# Side-chain substitutions in a minibinder against a Methylobacterium helix-turn-helix protein

The site on this Methylobacterium helix-turn-helix protein posed a mixed chemical problem. Its helices presented aliphatic, methionine and aromatic side chains alongside arginines and glutamates, so a partner had to cover nonpolar surface while accommodating charges of both signs.

Target sequence: MGKSGRSNGRIAPSDGRTLGERVASYLRAKHPEKTAPYVASEIGVSAETVRKWLEQGSVPNGAAMLALIRRYRMSFVDVVLGEDADEWIAELARQEEQERLEAEAAAIRQKLAFVMGGGSR

Starting binder, a helical design of 66 residues: DENLEIAVEILKDFIEQIIKKPGLSEKKDKASKKLIKLLSFFLENDPGSPELIKKAEKIYKELASQ

Folding the sequences together gives this model.
């Protein structure tokens, strides 16, 4: 017997604390050290503003949310949508993360080749 | 409005990524509509959201028809 889970297009609970907790958890996972300064630098807000999200569960305002979506992309969208996220959004988030990790690995290999005398040395 | 332009830029980038992936056009349309709804929600609780939706649908149709 399935419980009816369909609702009128609600994205997430609107009380702010649940969404704010998901955002804070995501940002701490992405940047385990110096979370607030790093995020603040990445999206152009004050570190104090980010600390409010992390410590008080405040929901970022709309402009900050857009900046977070721009910087952190589909994995952030997946977290924000929560129960409204479907498998396809989660798959896009995984594919983007894999591409990011592969690009980071390639950049590191290229840097090592440069230092080891492949570049200007 | 700067927030509207930022939202349009984000949407354009994400729709381009979605269109490039293999898969059914119906699933691409559904994912795009969820992104439009999410961006509209964060732009404002107010009038800016309908304008974003109109621009986003126009952008999606133009990109998908190519």
């Amino acid at each position: 017997m399935g419980k009816s889970g369909r609702s009128n297009g609600r994205i997430a609970p609107s009380d702010g604390r649940t969404l704010g907790e998901r955002v804070a958890s995501y940002l701490r996972a992405k940047h385990p050290e110096k979370t607030a300064p790093y995020v603040a630098s990445e999206i152009g807000v004050s570190a104090e503003t980010v600390r409010k999200w992390l410590e008080q569960g405040s929901v970022p305002n709309g402009a900050a949310m857009l900046a977070l979506i721009r910087r952190y992309r589909m994995s952030f969208v997946d977290v924000v949508l929560g129960e409204d996220a479907d498998e396809w959004i989660a798959e896009l988030a995984r594919q983007e993360e894999q591409e990011r990790l592969e690009a980071e690995a390639a950049a590191i290999r290229q840097k090592l080749a440069f230092v080891m005398g492949g570049g200007s040395r | 409005d700067e927030n509207l332009e930022i939202a349009v830029e984000i949407l354009k980038d994400f729709i381009e990524q979605i269109i490039k992936k293999p898969g059914l056009s119906e699933k691409k349309d559904k994912a795009s509509k969820k992104l439009i709804k999410l961006l509209s929600f964060f732009l404002e609780n107010d009038p800016g959201s309908p304008e974003l939706i109109k621009k986003a649908e126009k952008i999606y149709k133009e990109l998908a028809s190519q």

All structures were modeled, and every effect on binding is a prediction drawn from them rather than a measurement. Each round made substitutions in the best binder so far, called the reference, and was compared with it.

Round 1. Lys21Asn left predicted affinity about the same. On binder helix 1, Lys21 had rested against target Leu92 and Gln95, hydrogen-bonded to Gln95 and formed a salt bridge with Glu99. Asparagine kept only the hydrogen bond, suggesting that the salt bridge was dispensable. The starting design remained the reference.

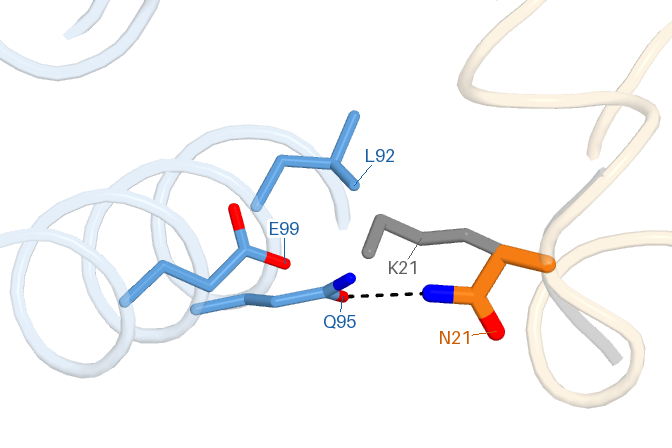
Lys21Asn beside target Leu92, Gln95 and Glu99, with the old side chain gray, the new one orange and target residues blue. These views use one predicted model apiece and draw its polar contacts as dashes; the description keeps to bonds found in a majority of the models.

Round 2. Phe14Asp was disfavored by the calculation. The helix 1 phenylalanine had lain against target Ile69, Arg73 and Met74, whereas the variant could not be placed reliably. A small carboxylate was probably a poor replacement on this largely nonpolar patch, despite the nearby arginine.

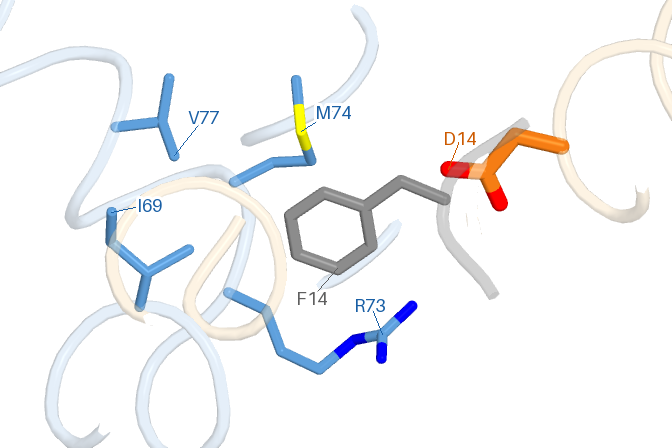
Phe14Asp overlaid on the earlier pose, with target Ile69, Arg73, Met74 and Val77.

Round 3. With Lys28Asn/Phe42Gln, predicted affinity fell, and the binding mode became uncertain. On binder helix 2, Lys28 had lacked a stable partner, while Phe42 had touched target Leu19, Met65, Ile69 and Val80. Exchanging that ring for a polar amide was the likelier cause, though it was not tested alone.

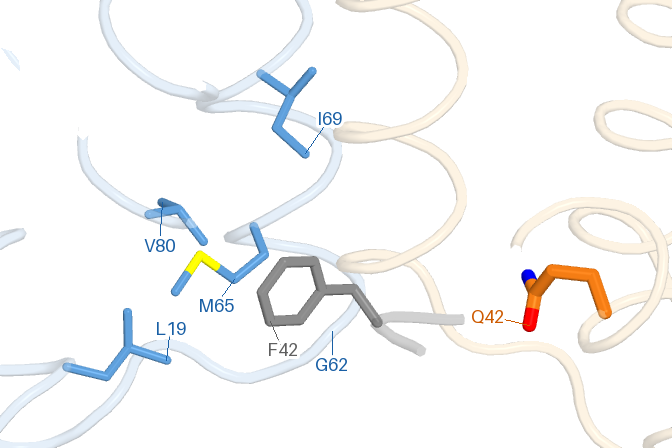
Phe42Gln overlaid on the earlier pose, with target Leu19, Met65, Ile69 and Val80.

Round 4. Lys37Glu/Leu39Lys was expected to hurt binding. Of these helix 2 residues, only Leu39 had held a steady contact, with target Ile69. No dependable complex emerged, possibly because a charge now faced nonpolar surface, although the charge reversal at binder position 37 could have contributed.

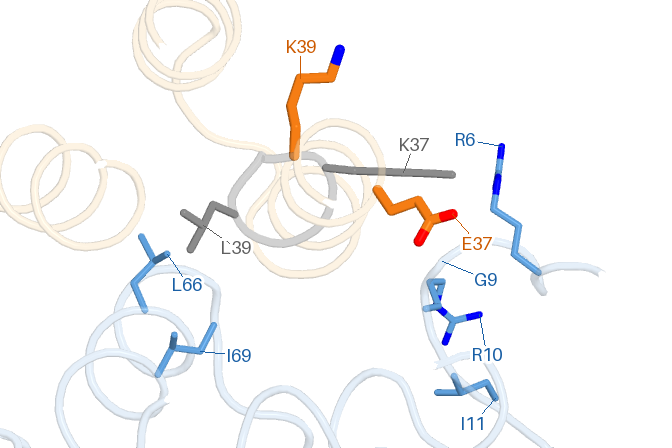
Lys37Glu/Leu39Lys with target Arg6, Arg10, Leu66 and Ile69.

Round 5. Asn3Phe/Ile10Lys/Lys28Met/Phe42Lys ranked worse. Binder Asn3 had contacted target Ala63 and Leu66, and binder Ile10 had met target Leu66, Ile69 and Arg70. Lysines replaced both that isoleucine and the well-packed Phe42, which plausibly explained the lack of a trustworthy pose, but the four effects could not be separated.

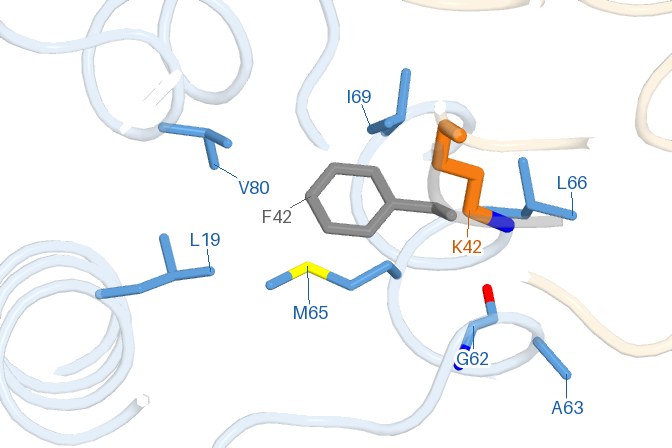
Phe42Lys overlaid on the earlier pose, with target Leu19, Met65, Ile69 and Val80.

Round 6. Gln17Tyr produced a large predicted gain. The helix 1 glutamine had only grazed target Arg73, whereas tyrosine lay against target Glu96 and Glu99 and hydrogen-bonded to the latter. Its long, rigid, hydroxyl-tipped side chain apparently suited this acidic patch. Binder Ile18 also gained contact with target Leu92, and binder Lys30 formed a salt bridge with target Asp86. This variant became the reference.

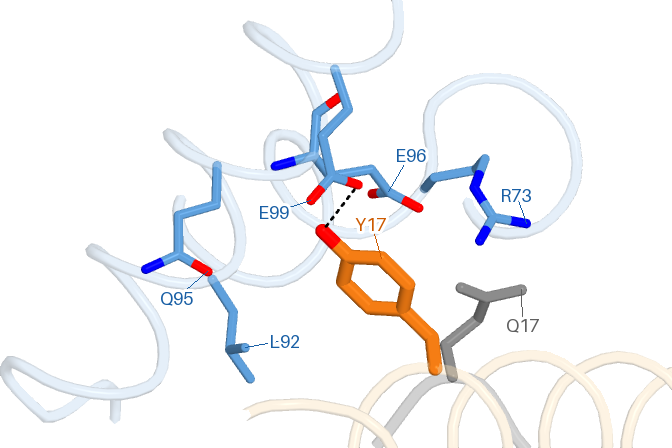
Gln17Tyr with target Arg73, Leu92, Glu96 and Glu99.

Round 7. Pro22Ile/Lys37Asn was favored by the calculation and carried forward. On binder helix 1, Pro22 had just brushed target Trp88, while isoleucine packed against it. Binder position 37 remained without a steady partner, making the new nonpolar contact the more plausible cause. The pose also shifted: binder Tyr17 hydrogen-bonded to target Glu96, binder Leu11 and Leu38 reached target Leu66 and Trp88 respectively, and binder Asn3 lost its contacts.

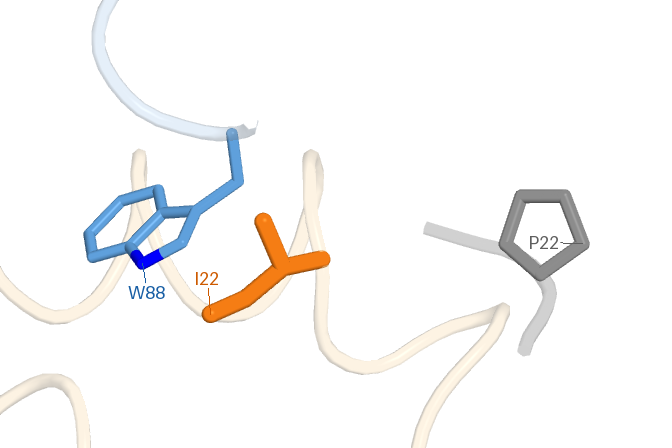
Pro22Ile beside target Trp88, with the old binder overlaid on the new pose.

Round 8. Phe14His caused a large predicted loss. Binder Phe14 had covered target Ile69 and Met74, and the variant had no well-defined placement. Together with the aspartate result, this suggested that the position needed hydrophobicity, which a smaller, polar ring could not supply.

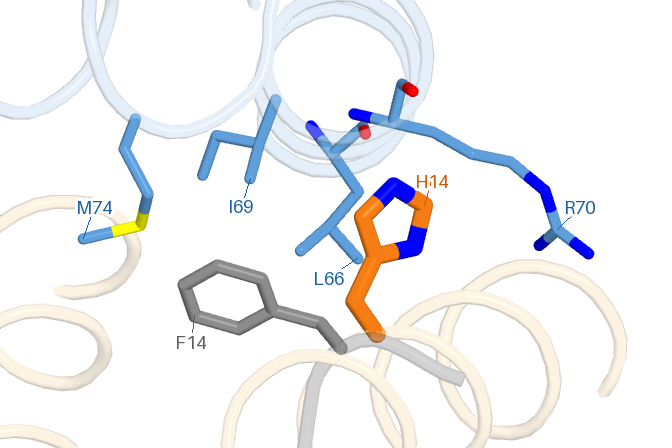
Phe14His with target Leu66, Ile69, Arg70 and Met74.

Round 9. Leu11His/Ile22Leu/Phe41Trp/Phe42Tyr ranked far worse and yielded no reliable complex. All four original residues had touched the target, with binder Phe42 nestled among target Met65, Ile69, Phe76, Val77, Val80 and Leu81. Burying a hydroxyl there, or placing histidine against target Leu66, may have been costly, but no single substitution could be blamed.

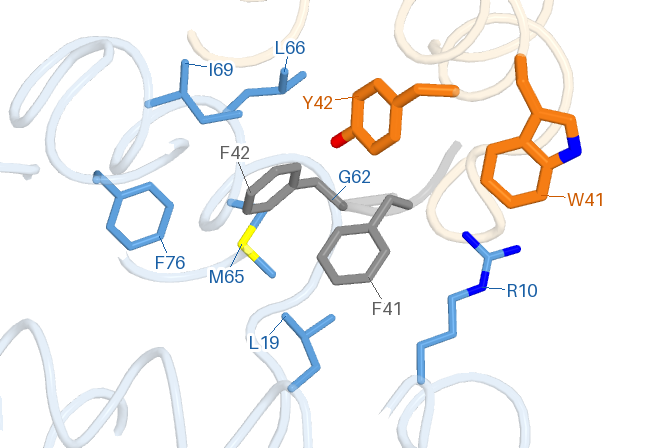
Phe41Trp/Phe42Tyr overlaid on the earlier pose, with target Arg10, Leu19, Met65, Ile69 and Phe76.

Round 10. Lys21Arg/Ser40Ala/Glu44Arg/Lys54Glu was essentially neutral in the calculation and was not retained. Binder Arg21 preserved the contact with target Leu92 and the salt bridge to Glu99, adding a hydrogen bond to Gln95. The other three positions had no persistent target contact before or after.

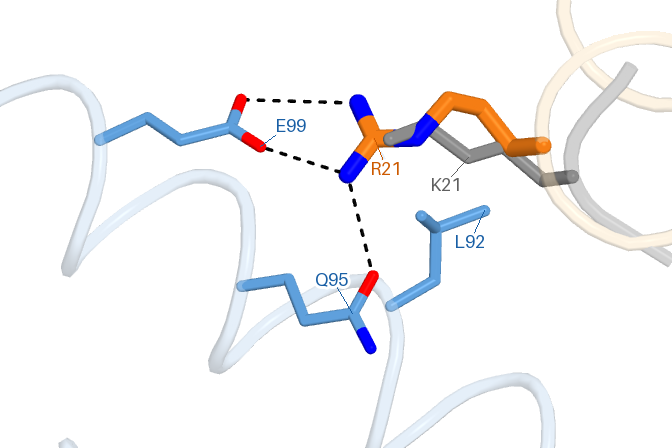
Lys21Arg with target Leu92, Gln95 and Glu99.

Round 11. Phe42Leu/Asp46Ser lowered predicted affinity. Binder Leu42 kept only target Val77 and Leu81 from the cluster that phenylalanine had engaged, suggesting that size mattered as well as hydrophobicity. In the following binder loop, Ser46 hydrogen-bonded to the backbone of target Pro60, whereas Asp46 had used that of Gly62, a change that may also have mattered.

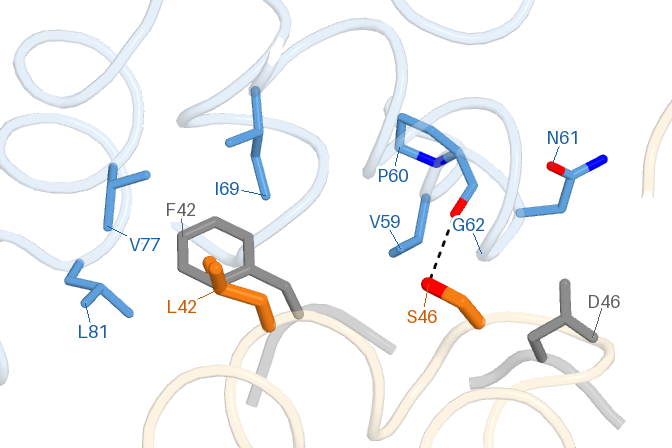
Phe42Leu/Asp46Ser with target Pro60, Asn61, Gly62, Val77 and Leu81.

Round 12. With Lys12Glu/Ala31Leu/Phe41Tyr/Lys55Arg, predicted affinity rose, and all four substitutions entered the reference. On helix 2, Tyr41 kept phenylalanine's contacts with target Leu19 and Leu81 but not Arg10, and binder Phe42 lost target Ile69. The other three substituted positions never engaged the target steadily. The contacts did not explain the gain.

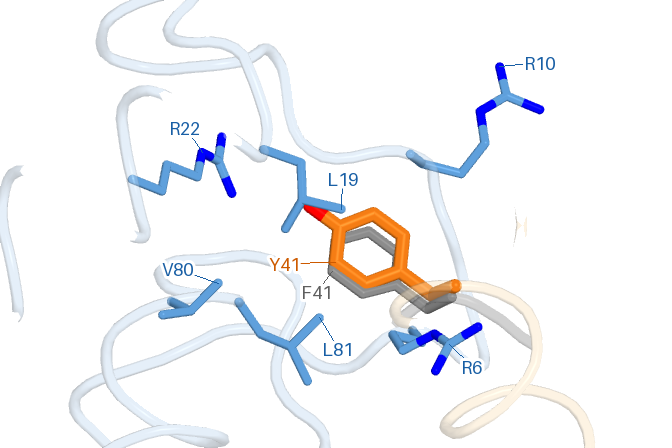
Phe41Tyr with target Arg10, Leu19, Arg22 and Leu81.

Round 13. Asp13Glu/Lys58Glu ranked about level with the reference, which was kept. The longer Glu13 on binder helix 1 came just within reach of target Arg70, and position 58 on helix 3 had no lasting partner in either form. Such marginal involvement was consistent with little effect.

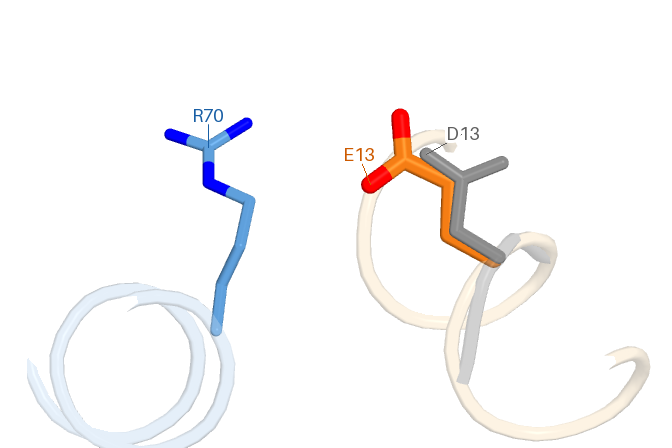
Asp13Glu with target Arg70.

Round 14. Ile10Trp/Tyr17Glu was strongly disfavored by the calculation. Binder Trp10 retained isoleucine's contacts with target Leu66 and Arg70 and added Ile69. Binder Glu17 formed a salt bridge with target Arg73, but replaced tyrosine's packing and hydrogen bond at target Glu96 with a nearby like charge. That exchange probably outweighed the added contacts, although the bulky tryptophan could have shared responsibility.

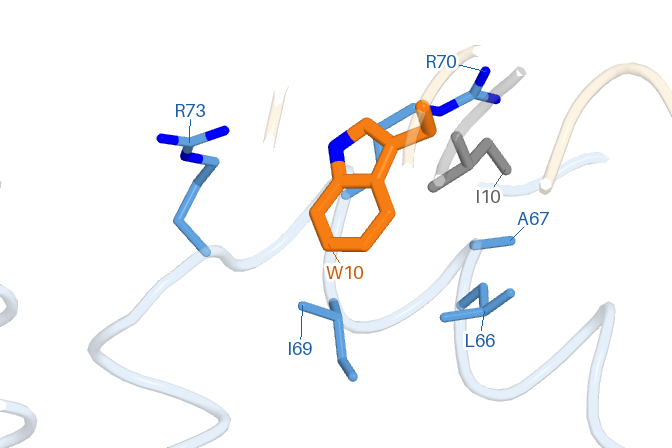
Ile10Trp with target Leu66, Ile69, Arg70 and Arg73.

Round 15. Tyr17Leu/Ile22Pro/Asn45Asp/Arg55Lys gave a predicted loss. In a shifted pose, binder Leu17 lay against target Met74 and Leu92 instead of Glu96. Binder positions 22 and 45 lost their respective contacts with target Trp88 and Val59, while position 55 remained uninvolved. Any of these lost interactions might have contributed.

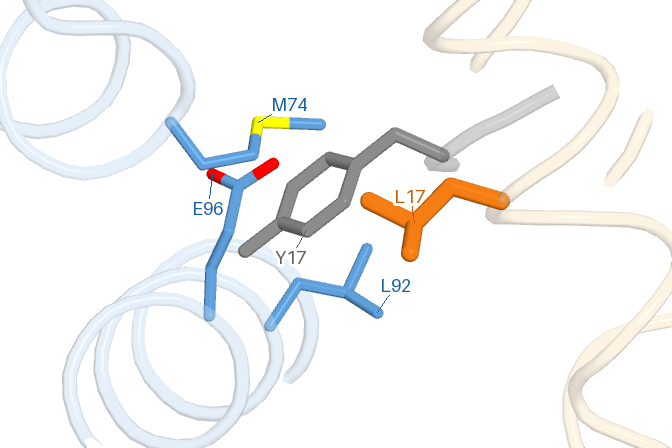
Tyr17Leu beside target Met74, Leu92 and Glu96, with the old binder overlaid on the new pose.

Round 16. Tyr17Gln/Asn37Lys/Tyr41Phe/Leu52Phe was expected to hurt binding severely, and its placement was unresolved. Three substitutions restored starting residues, and the fourth enlarged a helix 3 leucine that had lightly touched target Gly62 and Leu66. Given round 6, removing binder Tyr17 from target Glu96 was the leading suspect, though not isolated here.

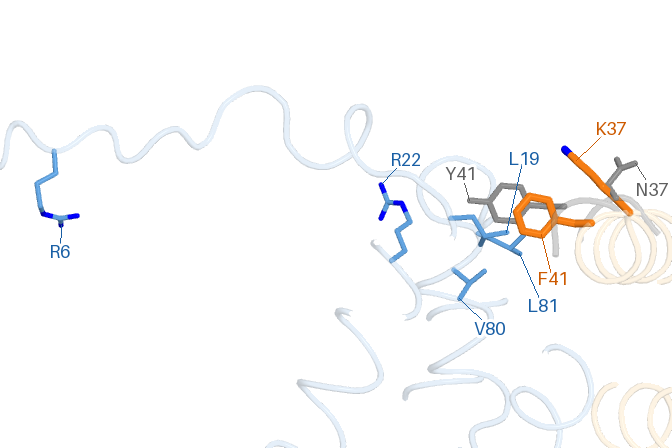
Asn37Lys/Tyr41Phe with target Arg6, Leu19, Arg22 and Leu81.

The best design overall came from round 12 and carried Lys12Glu/Gln17Tyr/Pro22Ile/Ala31Leu/Lys37Asn/Phe41Tyr/Lys55Arg. It ranked far better than the start, with a confidently predicted interface.

Final sequence: DENLEIAVEILEDFIEYIIKKIGLSEKKDKLSKKLINLLSYFLENDPGSPELIKRAEKIYKELASQ

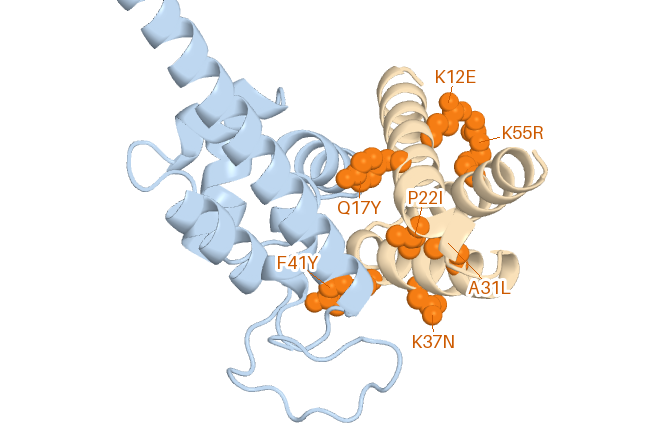
The final complex, with the target pale blue, the binder pale orange and side chains that differ from the start as orange spheres.

For this target, the predictions favored a hydrophobic face built from two binder helices. Its clearest anchors were Phe14, against target Ile69 and Met74, and Phe42, among target Met65, Phe76, Val77, Val80 and Leu81. Tyrosine was favored at binder position 17, offering both packing and a hydrogen bond to target Glu96. Aliphatic binder residues completed the face, with positions 10, 11 and 43 around target Leu66 and positions 18, 22 and 38 around target Trp88, while binder Tyr41 covered target Leu19 and Leu81. Binder position 21 tolerated lysine, arginine or asparagine.

The predictions argued against polar or charged residues at binder position 14. Combined substitutions also cautioned against smaller or more polar side chains at 42, lysine at 10 or 39, and replacing Tyr17, particularly with an acid. Additional contacts or salt bridges did not by themselves ensure a predicted gain.